Biochemist: The target is a bacterial ROK family protein: VRNDVNAALLGVLKLYQYPAERIFCMTLGTGIGGAYKNDQGHIDNGELHKANEVGYLLYRPSDNTTFEERAATSALKKRMIDGGFTRSTHVPVLFEAAEEGDDIAKHILDEWAEDVAEGIAQIQIIYDPGLILIGGGISAQGDKLIKYIEPKVANYLPADYKYAPIRTTKSKNDAALYGCLQ

The starting minibinder is: MSKKERRRKRRRERRRLRILIELAEIMEEAMEIVKELKENGKFNTDAYQMAMDIFFEARDVAEETLDSDNLDEMEEKIRKLREDVEKVKEMIA

Backbone model:
């Protein structure tokens, strides 16, 4: 009852609004999911409800991988093993080590973030969003995550090409947006 | 629950509501700044990014306020957010 009253008040306080008209939501997990909210407030799913499968972008014939196979959280975990990060198999520990100055952790995150940024550049070109949200369990890292990804996006766009702010979300309200594509 | 406990709980909930209203106002101000900057060709400038950060921080504090027992901490976060709003307004003045 108390939580129901508070939820109603937050609805009135417009906590579900976003500071952009067009929003692309990307989840990083076992794979990469996408959702696009248009300027009329609708989630655009495409003719066969298969739109926004951005994880299939950037197919690379040389090793037969896709964007998600290089940039999902599962891909980051594989890079931790292959890159010799032996402290832990848990992604939060990788970010912690990088914050402490561990060069192995920083290198792993930098290389992985290049692949994430390349996919985000494609999203920017295709959708022209005013905001890109990153979800999934890794989004709990917040600014520690964004600082590796956001500066690299420009490397994959034409010179002086403006791109959307990239932010993480932990809000329960944003989970419903991501859930529309599951 | 005693009458004294009920009165204390009502005061606490009125305080929580005031905090949520202030945060909603901060969020609206930040959204208005973002919109104005976009319309004036200032997309993704430092001021634009700062206004975005203010919006999302205010929203995070509002969600925390729903269940927090530490309303003093929430009010301190509001003070810092108000300082940031004023800083952004100075950047674009």
């Amino acid at each position: 009852v108390r939580n129901d009253v508070n939820a109603a008040l937050l609805g009135v306080l417009k906590l579900y609004q976003y500071p952009a008209e067009r929003i692309f939501c990307m989840t990083l997990g076992t794979g990469i999911g996408g959702a696009y909210k248009n300027d009329q407030g609708h989630i655009d799913n495409g003719e066969l409800h298969k739109a926004n499968e951005v994880g299939y972008l950037l197919y690379r014939p040389s090793d037969n991988t896709t964007f998600e196979e290089r940039a999902a959280t599962s891909a980051l975990k594989k890079r931790m093993i292959d890159g010799g990060f032996t402290r832990s198999t848990h992604v939060p520990v990788l970010f912690e080590a990088a914050e402490e100055g561990d060069d192995i952790a920083k290198h792993i995150l930098d290389e992985w973030a290049e692949d994430v940024a390349e996919g985000i550049a494609q999203i920017q070109i295709i959708y022209d969003p005013g905001l890109i949200l990153i979800g999934g369990g890794i989004s709990a890292q917040g600014d520690k995550l964004i600082k590796y990804i956001e500066p690299k996006v420009a490397n994959y766009l034409p010179a002086d090409y403006k791109y959307a702010p990239i932010r993480t979300t932990k809000s329960k309200n944003d989970a419903a947006l991501y859930g529309c594509l599951q | 629950m005693s009458k004294k406990e009920r009165r204390r709980k009502r005061r606490r909930e009125r305080r929580r509501l005031r905090i949520l209203i202030e945060l909603a106002e901060i969020m609206e101000e930040a959204m208005e700044i973002v919109k104005e900057l976009k319309e004036n060709g200032k997309f993704n400038t430092d001021a634009y990014q700062m206004a975005m950060d203010i919006f999302f921080e205010a929203r995070d504090v509002a969600e925390e306020t729903l269940d927090s027992d530490n309303l003093d901490e929430m009010e301190e976060k509001i003070r810092k957010l108000r300082e940031d709003v004023e800083k952004v307004k100075e950047m674009i003045a």

Structural biologist: The structures are modelled, so every binding effect is a prediction rather than a measurement.

Biochemist: Round one is M31D's and F55Y's turn: M31->D + F55->Y. Binder M31 rests against target Q17 and P19, and F55 against Y18 and P19. Is this a predicted upgrade?

Structural biologist: No, a downgrade, with no reliable placement on the target. A charge or hydroxyl may suit this ring-rich patch poorly, but the effects are inseparable.

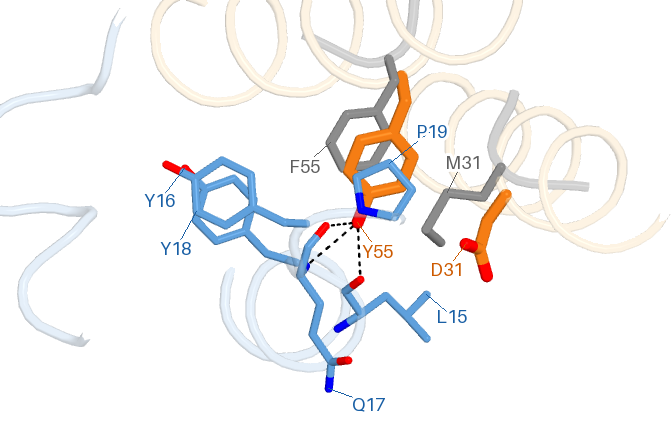
M31->D + F55->Y near target Q17, Y18 and P19, with old side chains gray, new ones orange and target residues blue. Only one of the repeated predictions is pictured each time, with dashes for its possible hydrogen bonds; the text follows the consensus of the predictions, so the two can differ.

Biochemist: In Y48->L + D67->M, Y48 leans on target P165, while D67 has no steady partner. Can this variant out-bind the parent?

Structural biologist: No, it is predicted to fall short, and its docking is uncertain. Losing the ring against proline is one possible cause.

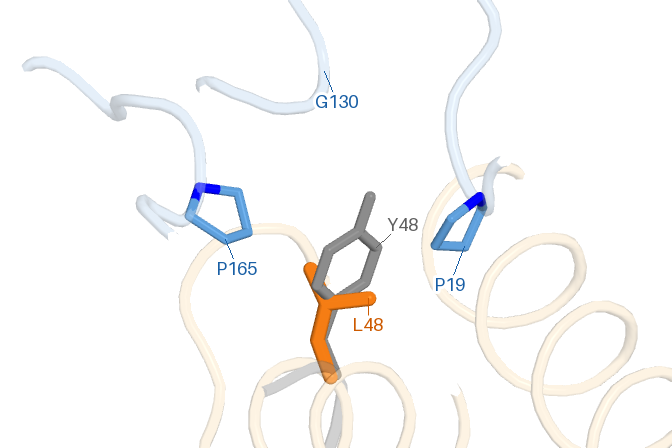
Y48->L, overlaid on the parent's pose, near target G130 and P165.

Biochemist: If we swap in only F55->W, against target Y18 and P19, does the binder hold on differently?

Structural biologist: Yes, it holds better in the model and becomes the parent. W55 keeps those neighbours and adds target L15 and Q17. The broader ring probably covers more of the loop, outweighing a lost salt bridge between binder R59 and target D174.

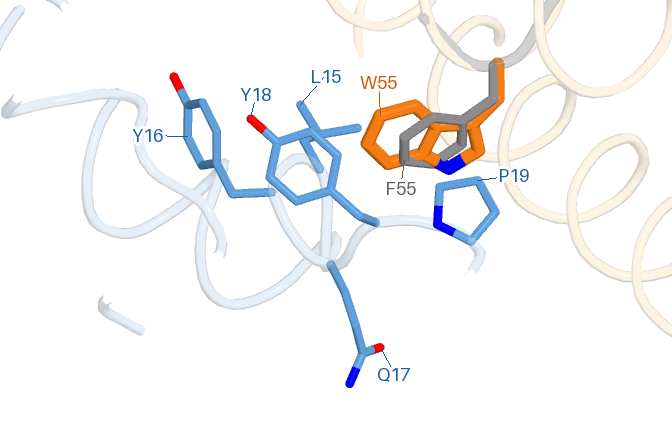
F55->W beside target residues L15 through P19.

Biochemist: V34 grazes target P19, and M52 sits against P19 and P165. How does V34->K + M52->W alter the interaction?

Structural biologist: The predicted interaction is diminished, and no dependable pose emerges. Tryptophan may crowd the prolines, though the lysine could also be responsible.

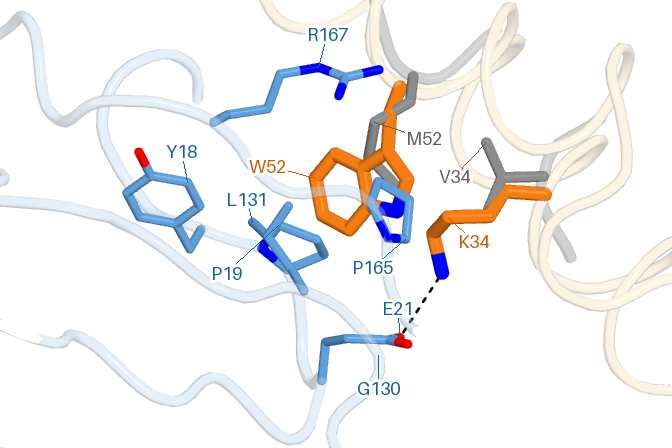
V34->K + M52->W near target P19, E21 and P165.

Biochemist: Next is R59->Y + D60->E + D67->S. R59 touches target L15 and hydrogen-bonds to Y18, D60 brushes K170, and D67 is free. Will the target be bound less tightly?

Structural biologist: No, about equally tightly by prediction, so the parent stays. Y59 meets target L13 and K170, while E60 and S67 lack steady partners. Gains and losses may cancel.

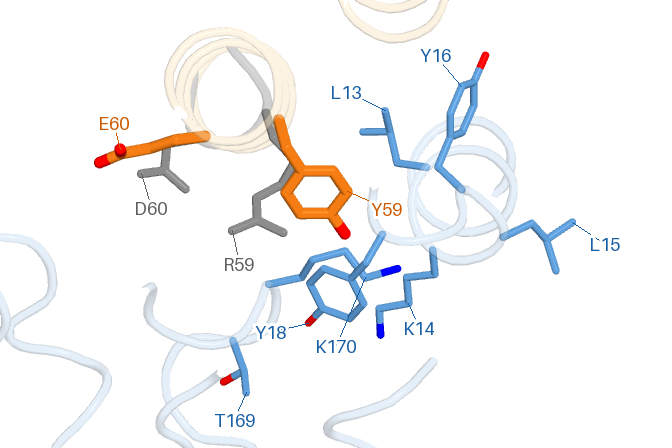
R59->Y + D60->E near target L13, Y18 and K170.

Biochemist: A24 skims target L13, and L66 lies against L10. Pick the word for binding after A24->V + L66->Q: stronger or weaker?

Structural biologist: Neither; computed binding is about equal, and we keep the parent. V24 reaches target G11 and K14, perhaps offsetting Q66's faint contact with V12 and L15.

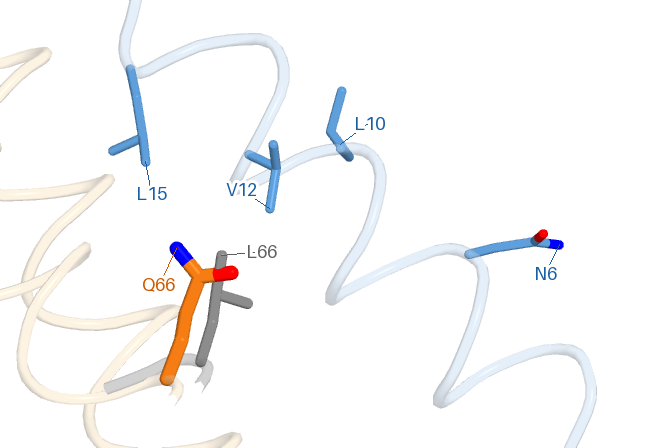
L66->Q near target N6, L10, V12 and L15.

Biochemist: Is M52->D + L66->V an upgrade? M52 covers target P19 and P165, and L66 meets L10.

Structural biologist: No, a large predicted downgrade, without a trustworthy pose. Burying a carboxylate between prolines would be costly, so I suspect the aspartate.

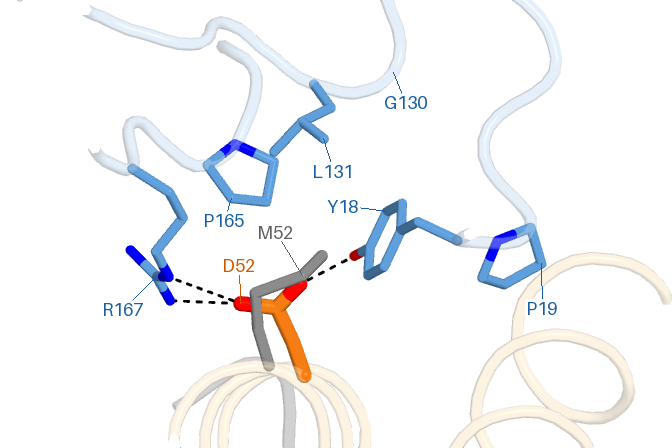
M52->D near target P19, L131 and P165.

Biochemist: Can M31->N + L66->V + M74->Q out-bind the parent? M31 contacts target P19, L66 contacts L10, and M74 has no partner.

Structural biologist: No, the prediction is a tie, so the parent stands. N31 keeps target P19 and hydrogen-bonds to Q17's backbone, V66 grazes N6, and Q74 stays free. Valine seems tolerable, further implicating aspartate in the previous round.

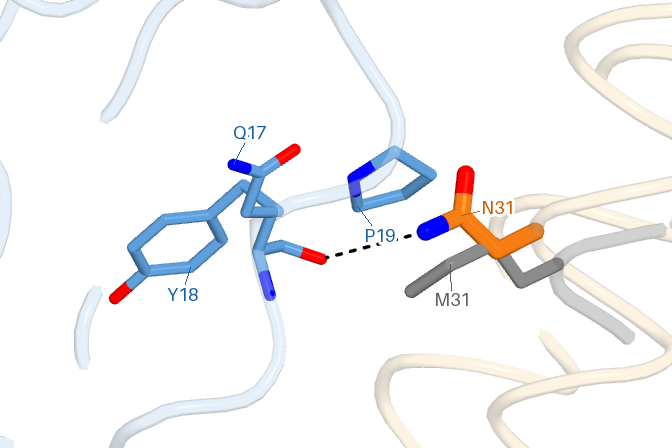
M31->N beside target Q17, Y18 and P19.

Biochemist: D53 forms a salt bridge with target R167. Does D53->Y change the binder's hold?

Structural biologist: Not really; the modelled hold is the same, and D53 stays. Y53 hardly reaches the arginine, but the pose shifts and binder Y48 hydrogen-bonds to target G130's backbone, possibly compensating.

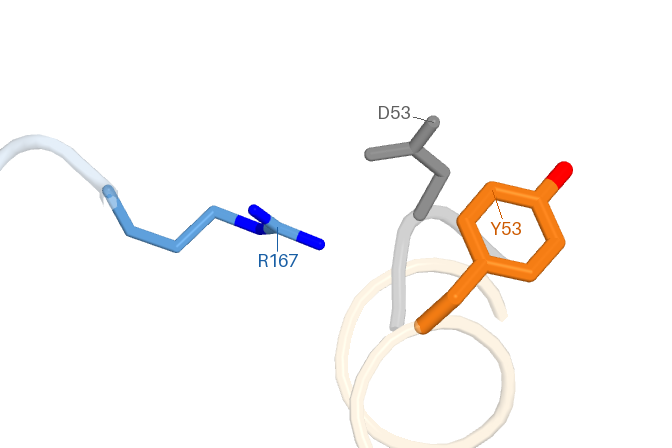
D53->Y beside target R167.

Biochemist: How does E28->Q + T45->Y + L66->V + D69->E alter the interaction? Of these, only L66 has a steady contact, with target L10.

Structural biologist: The predicted interaction is enhanced, giving a new parent in a shifted pose. Q28 meets target Y16, and Y45 lies against K162 and Y163, hydrogen-bonding to the latter's backbone. V66 touches target L9 and bonds through its backbone to R2; E69 stays free. Engaging idle positions plausibly helps, but no substitution earns individual credit.

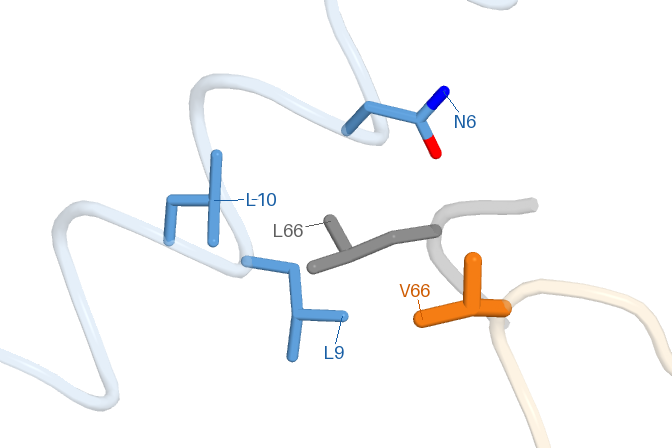
L66->V near target N6, L9 and L10.

Biochemist: L20 touches target L9, I21 has no partner, and M31 now touches Q17. Will the target be bound less tightly after L20->V + I21->L + M31->T?

Structural biologist: No, more tightly in the model, so all three carry forward. V20 keeps target L9, L21 remains free, and T31 brushes P19. These contacts don't explain the gain.

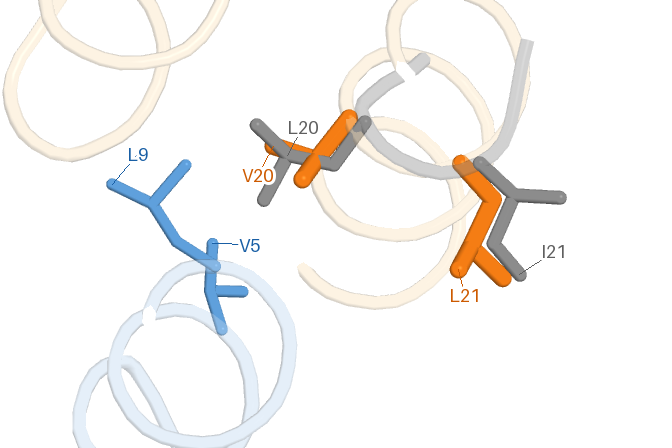
L20->V + I21->L near target V5 and L9.

Biochemist: Y48 nestles against target G130 and P165, hydrogen-bonding to the glycine's backbone. Is binding stronger or weaker with Y48->M?

Structural biologist: Weaker, by prediction. M48 only skims target P165. Like the leucine earlier, it lacks both ring and hydroxyl, suggesting that tyrosine's combination matters.

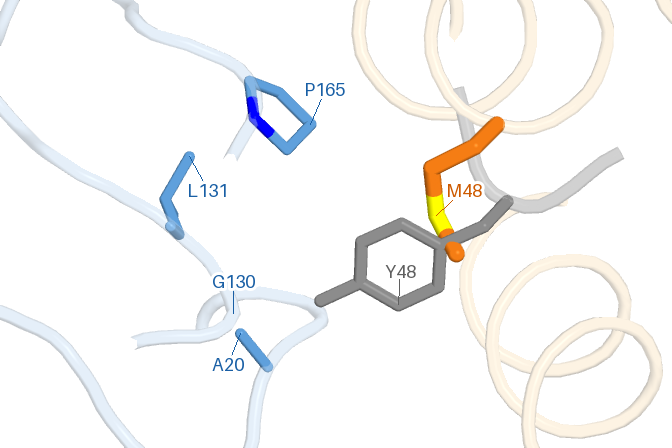
Y48->M near target G130, L131 and P165.

Biochemist: Is Y45->L an upgrade? Y45 contacts target K162 and Y163, including that backbone hydrogen bond.

Structural biologist: No, a predicted downgrade. L45 retains only target K162. A flat ring probably covers this loop better than a branched side chain.

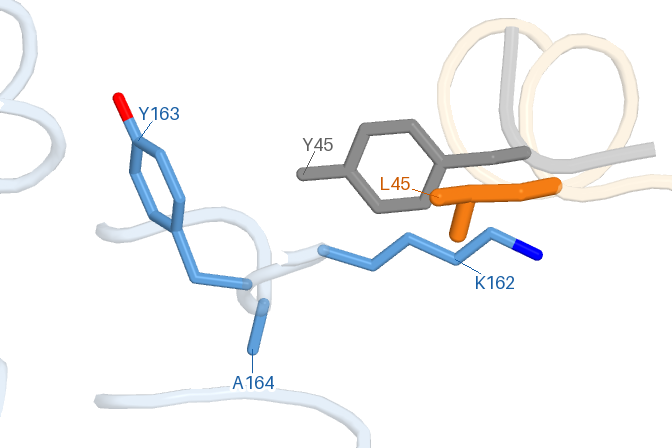
Y45->L beside target K162, Y163 and A164.

Biochemist: L17 grazes target V5 and A8, and Q49 hydrogen-bonds to Y163's backbone. Can L17->I + Q49->Y out-bind the parent?

Structural biologist: Yes, it is predicted to, and it takes over. I17 settles on target L9 and Y49 on P165. Both offer nonpolar surfaces, so either could help.

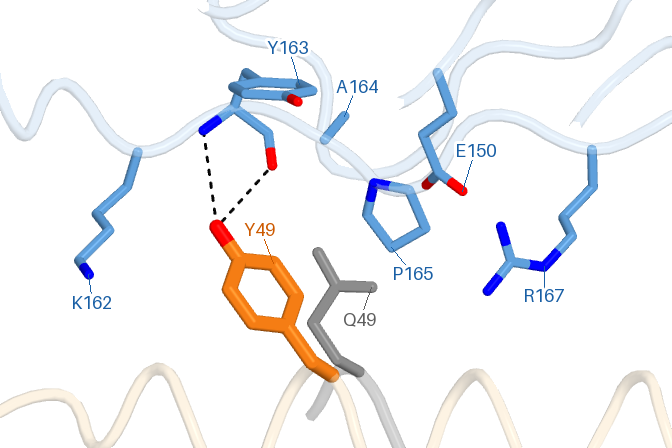
Q49->Y near target Y163, P165 and R167.

Biochemist: M27 brushes target L13 and Y16, K38 forms a salt bridge with E21, and Y49 covers P165. Does M27->W + K38->N + Y49->E change the hold?

Structural biologist: Yes, the modelled binder loses hold. W27 gains packing against target V12, L13 and Y16, but N38 scarcely reaches E21 and E49 has no steady partner. Those losses may outweigh the added packing.

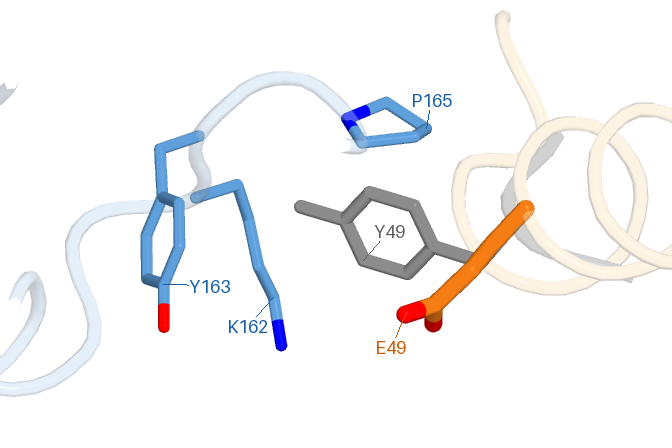
Y49->E near target K162, Y163 and P165.

Biochemist: E13 skims target R2, A24 touches Y16, and Y45 now rests on K162. What does E13->D + A24->R + Y45->Q do to the interaction?

Structural biologist: It is expected to diminish it. D13 grazes target N3 and V5, R24 meets V12, and Q45 keeps K162. Losing the ring may hurt again, though it isn't isolated here.

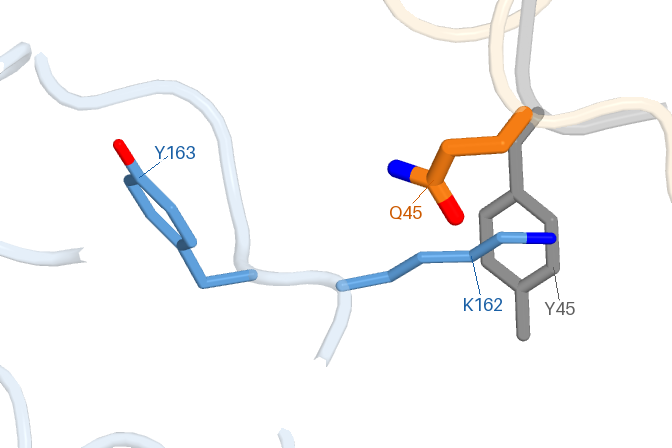
Y45->Q beside target K162 and Y163.

Biochemist: With E13 barely reaching target R2 and Y45 on K162, will the target be bound less tightly after E13->L + Y45->W?

Structural biologist: No, more tightly by prediction, and both are kept. Binder L13 packs against target V5, W45 stays on K162, and binder F56 gains target P19. Leucine plausibly suits the valine, and tryptophan the lysine's hydrocarbon stem, but their contributions aren't separated.

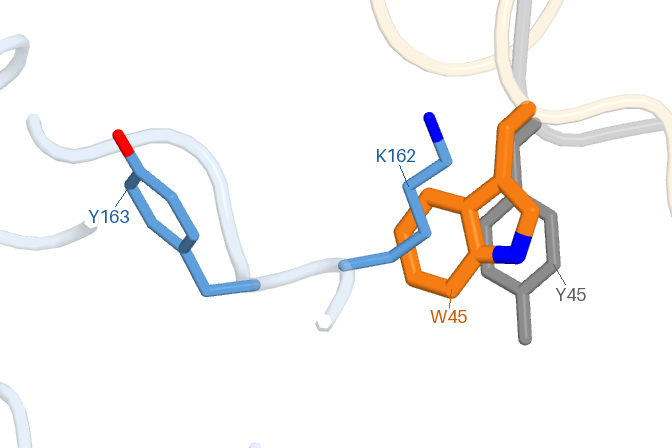
Y45->W beside target K162 and Y163.

Biochemist: Which design is best overall?

Structural biologist: That last variant, predicted to bind far better than the start, with a confidently modelled interface: MSKKERRRKRRRLRRRIRIVLELAEIMQEATEIVKELKENGKFNWDAYYMAMDIWFEARDVAEETVDSENLDEMEEKIRKLREDVEKVKEMIA

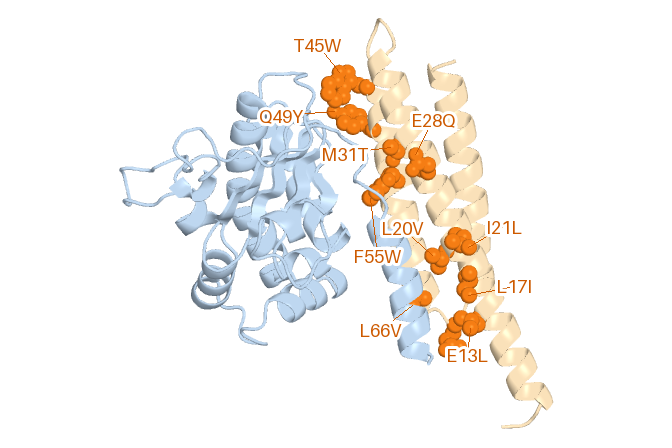
The final complex, with the target pale blue, the binder pale orange and side chains that differ from the start as orange spheres.

Biochemist: So what does this target want from a binder?

Structural biologist: The predictions favor an aromatic-rich second helix. Binder W55 covers target Y18 and P19, the only improvement isolated by a single substitution, and F56 adds L131, L133 and R167. Binder Y48 and Y49 pack against target P165 while hydrogen-bonding to nearby backbone. Position 45 favors a ring against target K162, and 52 a flexible, nonpolar methionine between P19 and P165.

Along the target's first helix, they favor aliphatic side chains at binder positions 13, 17, 20 and 66, facing target V5, L9, L10 and L13. Salt bridges complete the interface: binder K38 with target E21, D53 with R167, and D60 and E63 with K170, although the D53 bridge appears replaceable.

They argue against trading the rings at binder 45 and 48 for nonaromatic side chains. With less certainty, because other substitutions came along, avoid acids at 31, 49 and especially 52, and a bulky tryptophan at 52.